# Side-chain choices for an antibody Fv against thioredoxin-dependent peroxiredoxin

This site on thioredoxin-dependent peroxiredoxin poses a problem of mixed chemistry. Prolines and aliphatic side chains lie among charged residues and exposed backbone, spread across strands, loops and helices. A binder has to cover nonpolar surface while making up for the water it strips from the polar groups nearby.

Target sequence: MPLAVGDLAPDFVLPAHDGSQVRLSDLRGQRVILWFYPEAMSPGCTQQACGFRDSIEALAAEDLTVLGISRDKVERLTRFAERDAIPFPLLSDEDLQVHLAYDTFGEKQLYGKTVQGVRRTTLVVDAEGRIEHAFYNTKAKNHVEMLRKRLGF

Starting Fv, heavy and light variable domains: VH: EVQLVESGGGLVQPGRSLRLSCTASGFDFSDSAMDWVRQAPGKGLEWVAEIRSKMNDYHTEYAESVKGRFTISRDDSKSIVYLQMNSLRTEDTALYYCTRMPQLNFAPGNKDYMPVWGKGTTVTVSS VL: DIQMTQSPSSVSASVGDRVTITCRASQSIYIILNWYQQKPGKAPKLLIYKANRLQSGVPSRFSGSGSGTDFTLTISSLQPEDFASYFCQQYLGRPRTFGGGTKVEME

Backbone model:
Amino acid sequence: MPLAVGDLAPDFVLPAHDGSQVRLSDLRGQRVILWFYPEAMSPGCTQQACGFRDSIEALAAEDLTVLGISRDKVERLTRFAERDAIPFPLLSDEDLQVHLAYDTFGEKQLYGKTVQGVRRTTLVVDAEGRIEHAFYNTKAKNHVEMLRKRLGF
Amino acid sequence: EVQLVESGGGLVQPGRSLRLSCTASGFDFSDSAMDWVRQAPGKGLEWVAEIRSKMNDYHTEYAESVKGRFTISRDDSKSIVYLQMNSLRTEDTALYYCTRMPQLNFAPGNKDYMPVWGKGTTVTVSS
Amino acid sequence: DIQMTQSPSSVSASVGDRVTITCRASQSIYIILNWYQQKPGKAPKLLIYKANRLQSGVPSRFSGSGSGTDFTLTISSLQPEDFASYFCQQYLGRPRTFGGGTKVEME
């Protein structure tokens, strides 16, 4: 079931492409963008990642931290970050436990058929760890522009 | 208090070996990647090696100048990172720092994401 | 490798002076840059992270600016304890690389 504004964001610990480990509850006091995407280095996901990258100064000014989450292995995430100079952590959720807790994997429509897959989702977690915004089934194109408009900056 | 304390430096002849140790305290060592950085006399800082955490499969990386001669390892139960330096050369003469390098995490209030440096241990390789 | 070019290599200054130190990256590192202070025989001390964020306990006379390839550390009014070496570090790419350093000396 999709998370709603005001819900406590499920905690997690995931490995990051840069060799660190990221625990969501360690980030209390900061606003966190959780960006769930289907596949590292695909054209749509690259467009979204580069959008966040190119806006990193504006995001930092709003105290917004970006964490990318996909089912890719850390090694593939490392290649993604090196190729596109990604300046924020890309987290590996290979077993989909975090995806399932956030309702970002499951049934979706593709060309009129129901398939199983990752739902492009952007959530904003506030400084107390609660969902501030939830944008399920987002488009890859102009994603960060849309996000900035909806967040008012 | 977060601390890194290096030991094991000394004067050695070319071709010999040394093992450096770095004891960590005040943070969750087993969750952190650990690095060695060196500074030759009158020179800038040079990254030497990194070993990642258990969750990252203890992956290691080396600077090209030391690959095949140096080995980084760790003992999480003792919170120690090691640098085994074999086939030492005069150009390996430097002050060696143990570090926890900065992470890509945004500006957290959490000191577990901040860089930490030891005071270093001196290695002199000469005839 | 991302090369960091730091200038000047040294500066002579007096207490109360404004000191400006620059770093240039060989490719964009966005805001993924730290500034450190190091005194002889001491561990490097973090001053600035993410290009312009002041580390806890660092006096407000220190500030950082810039993004992309050009970065500046400024000491607005030099104090006696600020005579030290300063260097930048990028942490976007591996290997992480450092500027050559700037020694700030008493005139």

Every structure here, like every gain, loss or tie in binding, is computed rather than measured. Numbering runs sequentially along each chain and follows no antibody convention. Binder residues are marked heavy or light. Each variant is made from and compared with the current lead, which at first is the starting design.

1. Light L92V shortens a CDR-L3 leucine that rests against target A85 and P87. Predicted binding is diminished, and the current lead stays. The valine only grazes target P87 and no longer reaches A85. Other contacts shift, including a new salt bridge from light R96 to target D18, but the likely cost is the loss of leucine's reach across this nonpolar patch.

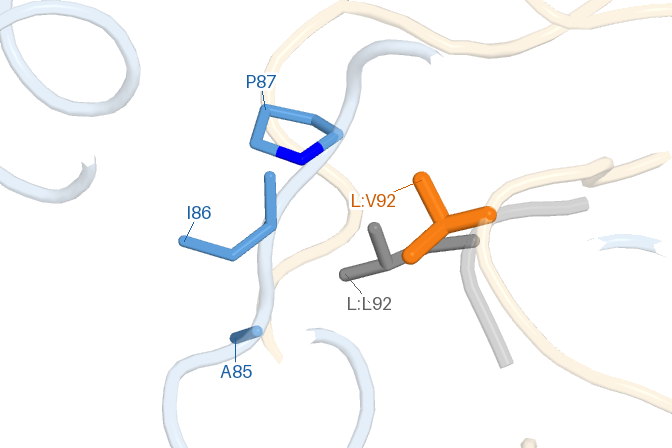
Light L92V beside target A85, I86 and P87, with the old side chain in gray, the new one in orange and target residues in blue. Here and below, any dashes link polar atoms that lie close in one sampled model; the text follows the consensus of the predictions, so the two can differ.

2. Heavy N56F/P108K is combined with light Y30G. Heavy N56, in CDR-H2, lies against target G19 and hydrogen-bonds to the S20 backbone, while heavy P108, in CDR-H3, brushes target Q30. Light Y30, in CDR-L1, hydrogen-bonds to target R53 and packs against both it and target I56. Predicted binding by this variant trails far behind that of the current lead, and none of the edits is kept. The complex cannot be modelled with confidence, so there are no new contacts to interpret. Removing the tyrosine side chain is a plausible cause, but the three edits cannot be separated here.

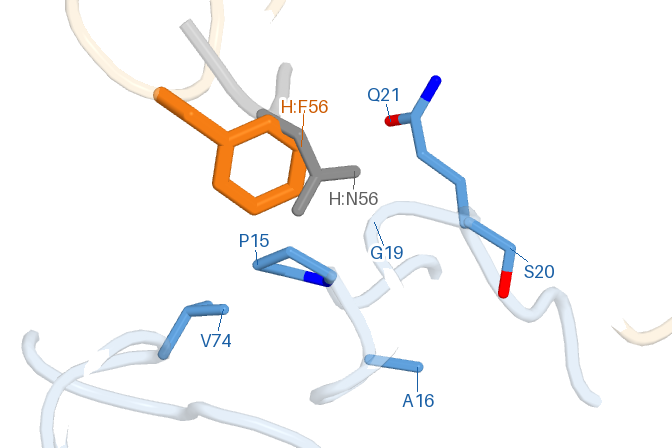
Heavy N56F with target P15, G19, S20 and V74.

3. Light Y30D puts a short acid in place of the ring that contacts target R53 and I56. In terms of predicted binding, this is a large step backward, and the tyrosine stays. An aspartate might be expected to pair with target R53, but it lies against target P87 instead. Light I31 also loses target I56, and heavy L104 loses target P87 and F88, while light R94 and R96 gain contacts with target D18. The tyrosine probably helps seat the whole Fv, which would explain why the effects reach both chains.

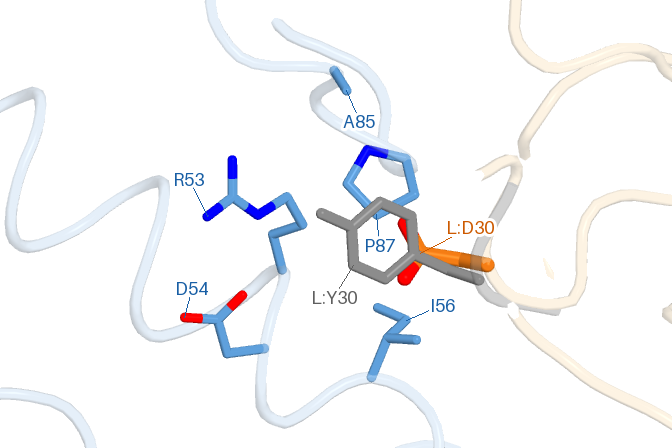
Light Y30D with target R53, I56 and P87.

4. Heavy L104I changes the branching of a CDR-H3 residue that packs against target D18, P87, F88 and P89 and hydrogen-bonds to D18 through its own backbone. Computed binding is roughly preserved, and the current lead keeps its leucine. Isoleucine gives up the packing against target D18 but retains the hydrogen bond and the other three contacts. This patch appears to accept either aliphatic shape at the same volume.

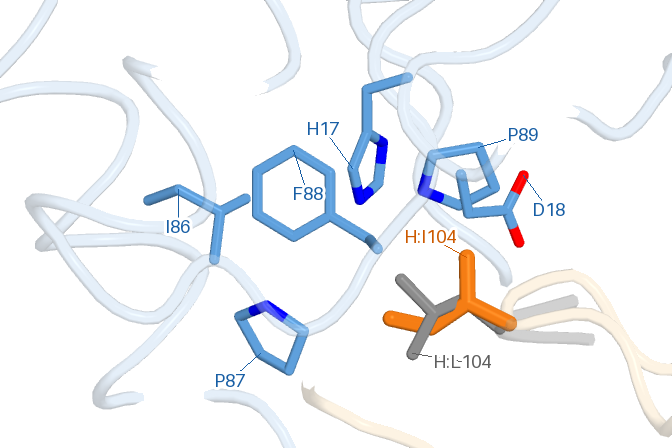
Heavy L104I with target D18, P87, F88 and P89.

5. Heavy N56D turns the amide that touches target G19 and bonds to the S20 backbone into an acid. Modelled binding trails that of the current lead, so the edit is dropped. The aspartate loses the hydrogen bond and makes only glancing contact with target A16, G19, S20 and V74. Unlike asparagine, its charged side chain cannot donate a hydrogen bond. It may also be unwelcome in a region where heavy D57 already sits near target E75.

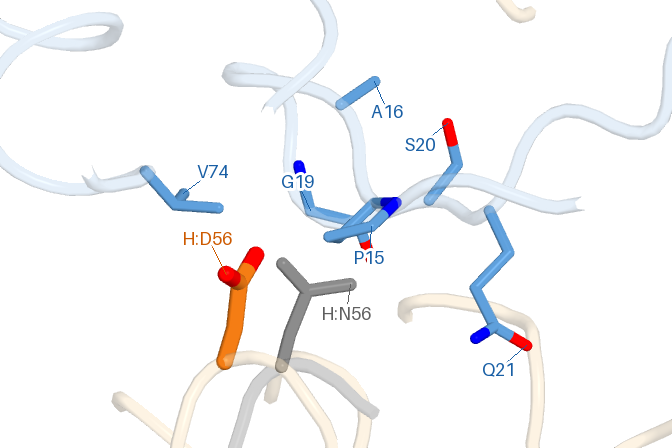
Heavy N56D with target A16, G19, S20 and V74.

6. Heavy R52Y/N56S/N105G alters two loops. In CDR-H2, heavy R52 and N56 both touch target G19, and N56 also bonds to the target S20 backbone. In CDR-H3, heavy N105 skims target V22 and P89. In terms of predicted binding, the combination is an improvement and becomes the current lead. Heavy Y52 lies against target D18 and G19, the backbone of heavy G105 hydrogen-bonds to target T65, and heavy S56 makes only faint contacts. Heavy A33 also reaches target G19, though heavy S53 loses its bond to target Q21. A flat ring may suit the exposed backbone around a glycine, and the new hydrogen bond may help, but no single edit can take the credit.

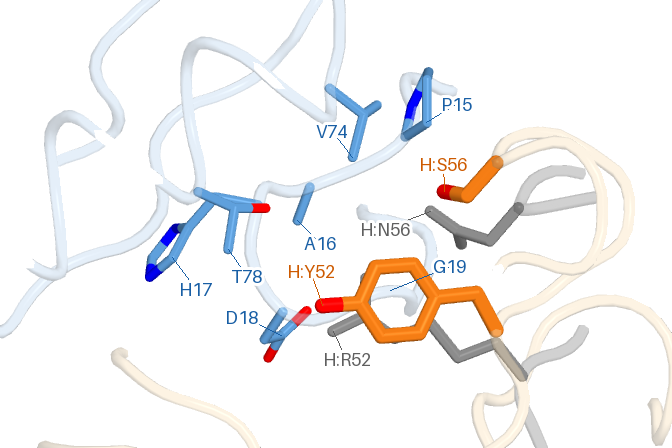
Heavy R52Y/N56S with target P15, D18, G19 and V74.

7. Heavy D31Y/S53R/A107R enlarges a residue in each heavy CDR. Heavy D31 packs against target Q21 and hydrogen-bonds to it, heavy S53 bonds to the target G19 backbone, and heavy A107 just reaches target Q30. Predicted binding is diminished, and the current lead is unchanged. Heavy Y31 keeps a backbone bond to target Q21 and adds a hydrogen bond to target R23. Heavy R53 contacts target S20 and bonds to Q21, while heavy R107 hardly engages. Meanwhile, heavy M55 loses target Q21 and heavy N110 loses its bond to the target D26 backbone. The larger residues may displace more than they contribute, though the contacts do not settle the cause.

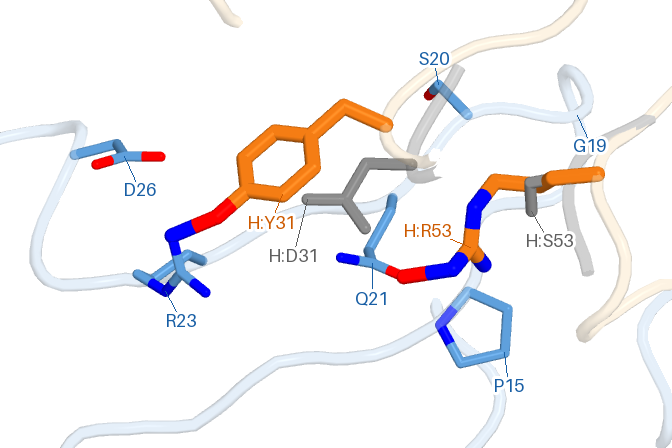
Heavy D31Y/S53R with target G19, S20, Q21 and R23.

8. Heavy Y52L/S56E/G105H replaces the ring on target D18 and G19, the serine loosely adjoining target P15 and V74, and the glycine bonded to target T65. Computed binding falls far short of that of the current lead, and the variant is set aside. Heavy L52 has no stable target contact, heavy E56 lies against target G19, and heavy H105 meets target V22, L27 and P89. Heavy D31 also loses a hydrogen bond to target Q21. Loss of the ring could contribute, as could another acid at heavy 56 or a polar imidazole among nonpolar residues, but their shares are unknown.

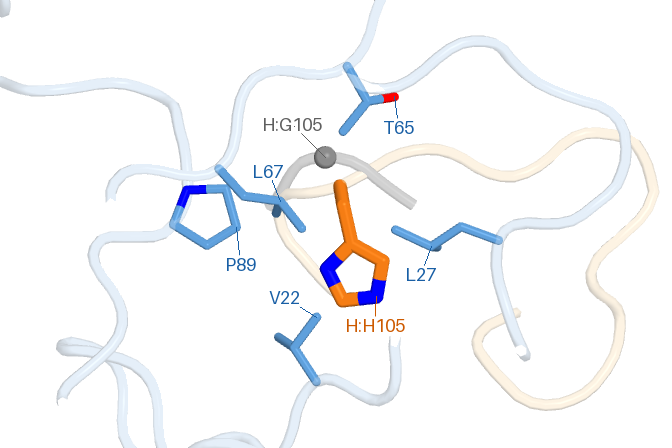
Heavy G105H with target V22, L27, T65 and P89.

9. Heavy L104Y puts an aromatic ring where leucine covers target P87, F88 and P89. For predicted binding this is a step backward, so leucine remains. The tyrosine touches target H17 and F88 but leaves both prolines, and a new hydrogen bond from heavy Q103 to target S20 evidently does not compensate. Taken with the tie for isoleucine, this suggests that a medium aliphatic group fits the patch better than a long, rigid ring.

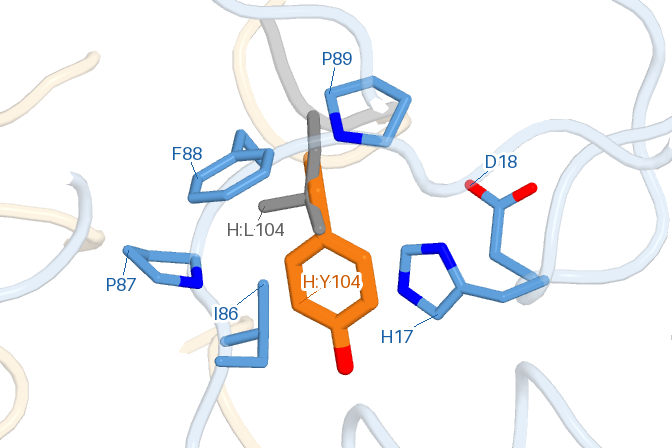
Heavy L104Y with target H17, P87, F88 and P89.

10. Heavy G105V adds a small branched side chain where glycine offers only a backbone hydrogen bond to target T65. Predicted binding is enhanced, and this variant becomes the current lead. Valine nestles against target V22, L27 and P89. The bond to target T65 disappears, as does the one from heavy N110 to the target D26 backbone. Burying this nonpolar cluster probably outweighs both, since polar groups that lose a partner can often bond to water instead.

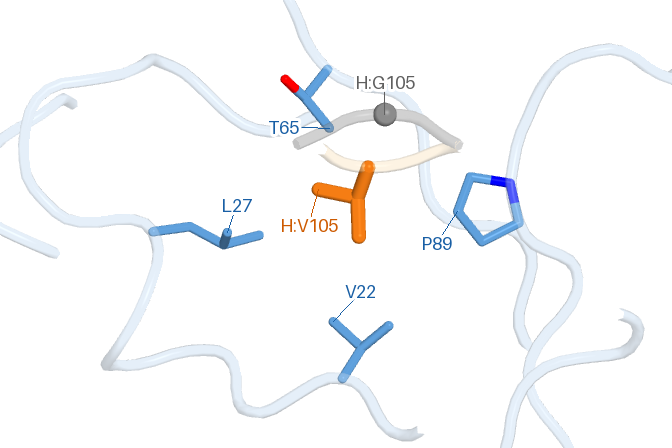
Heavy G105V with target V22, L27, T65 and P89.

11. Light R53I replaces a CDR-L2 arginine that forms a salt bridge with target D63 and hydrogen-bonds to the target A60 backbone. Modelled binding trails that of the current lead, and arginine is retained. Isoleucine finds no lasting contact with the target. It apparently lacks both the length and the charge to work here, so a nonpolar replacement gives up two interactions without burying anything in return.

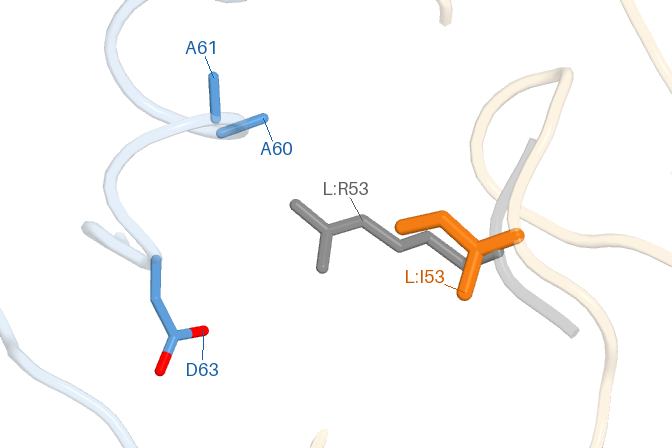
Light R53I with target A60, A61 and D63.

12. Heavy L104I/A107G is combined with light Y30H. Heavy L104 covers target P87, F88 and P89, heavy A107 lightly meets target D26, L27 and Q30, and light Y30 engages target R53 and I56. In terms of predicted binding, the variant is a large step backward and is not carried forward. Heavy I104 keeps the same three partners, and heavy G107 still brushes target Q30. Light H30 packs against target R53, I56 and P87, but hydrogen-bonds to the target A85 backbone instead of R53. Because heavy L104I is about neutral in variant 4, suspicion falls on the shorter histidine or on added loop flexibility from the glycine. Neither is tested alone.

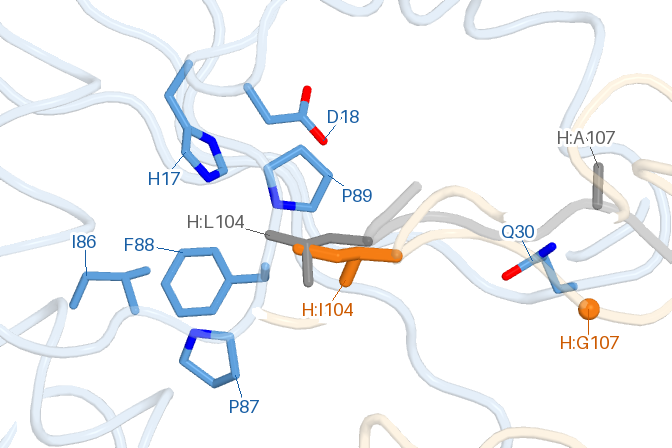
Heavy L104I/A107G with target Q30, P87, F88 and P89.

13. Light Y30D is now made in the current lead, where the tyrosine still bonds to target R53 and packs against target R53 and I56. Predicted binding is greatly diminished, and the edit is discarded. This time no reliable bound arrangement emerges. The agreement with variant 3 suggests that the heavy-chain edits adopted since then have not relieved the dependence on this tyrosine.

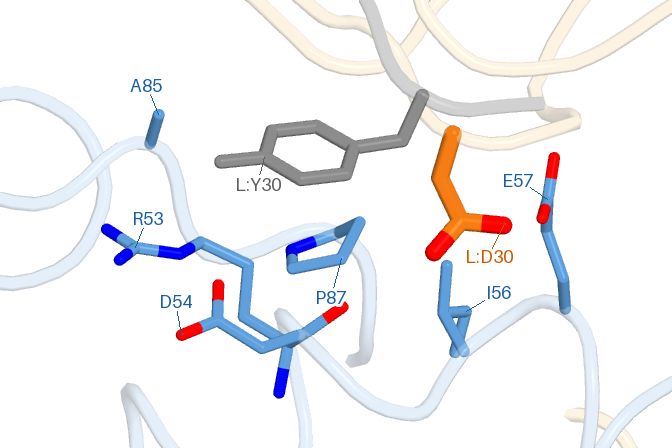
Light Y30D, laid onto the earlier design's pose, with target R53, D54, I56 and E57.

14. Heavy S56F replaces a serine that only grazes target P15 and V74. Computed binding surpasses that of the current lead, and the edit is adopted. The ring packs against target P15, G19, S20 and V74, probably filling space that serine leaves open. Elsewhere, heavy L104 regains target D18 and heavy V105 loses target P89. The same phenylalanine is present in variant 2, so that loss more likely reflects the accompanying edits or the different background.

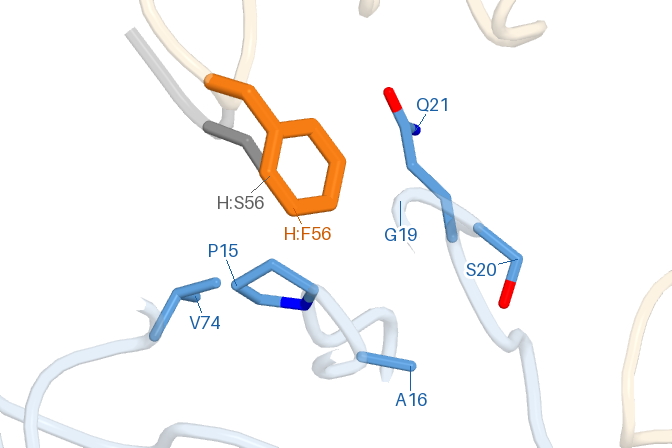
Heavy S56F with target P15, G19, S20 and V74.

15. Heavy Q103E gives a negative charge to a CDR-H3 residue resting on target S20, with little change of shape. In terms of predicted binding, it is a step backward, and glutamine stays. Glutamate still touches target S20, but heavy F106 loses its backbone bond to target Q30 and light L92 loses target A85. In exchange, heavy V105 regains target P89 and light R96 pairs with target D18. These mixed shifts give no clear explanation, although partly burying an acid near target D18 may be costly.

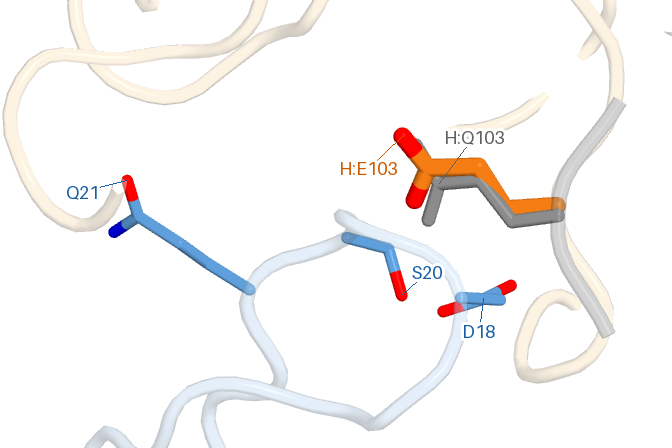
Heavy Q103E with target D18, S20 and Q21.

The best design overall is variant 14, which differs from the start by heavy R52Y/N56F/N105V and has an unchanged light chain. Its predicted binding is far better than that of the starting design, and its interface is modelled with confidence.

Final Fv: VH: EVQLVESGGGLVQPGRSLRLSCTASGFDFSDSAMDWVRQAPGKGLEWVAEIYSKMFDYHTEYAESVKGRFTISRDDSKSIVYLQMNSLRTEDTALYYCTRMPQLVFAPGNKDYMPVWGKGTTVTVSS VL: DIQMTQSPSSVSASVGDRVTITCRASQSIYIILNWYQQKPGKAPKLLIYKANRLQSGVPSRFSGSGSGTDFTLTISSLQPEDFASYFCQQYLGRPRTFGGGTKVEME

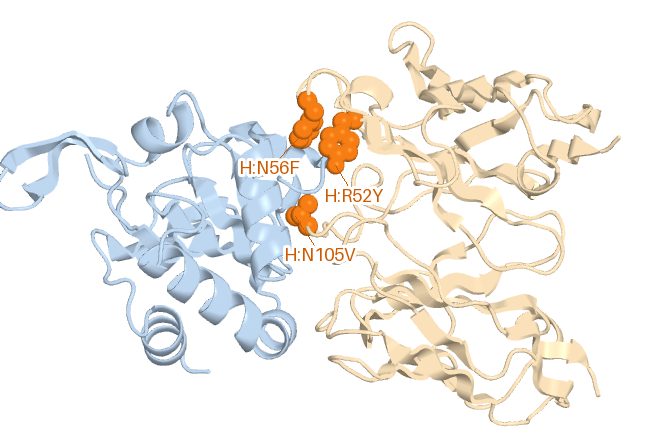
The whole final complex, with the target in pale blue, the binder in pale orange and the side chains that differ from the start as orange spheres.

For this target, the predictions favor nonpolar side chains sized to each patch that the heavy chain meets. Single edits support phenylalanine at heavy 56, against target P15 and V74, and valine at heavy 105, against target V22 and L27. Heavy 104 suits leucine or isoleucine over target P87, F88 and P89. Tyrosine at heavy 52, on target G19, also belongs to the favored set, although its evidence comes only from combined edits.

On the light chain, the predictions favor tyrosine at 30 for both packing and hydrogen bonding at target R53, arginine at light 53 to reach target D63 and the A60 backbone, and leucine at light 92 to span target A85 and P87. They argue against acids at light 30, heavy 56 and heavy 103, against tyrosine at heavy 104, and against shorter aliphatic residues at light 53 and light 92. Light Y30 deserves particular care, since every variant that replaces it is predicted to bind far worse.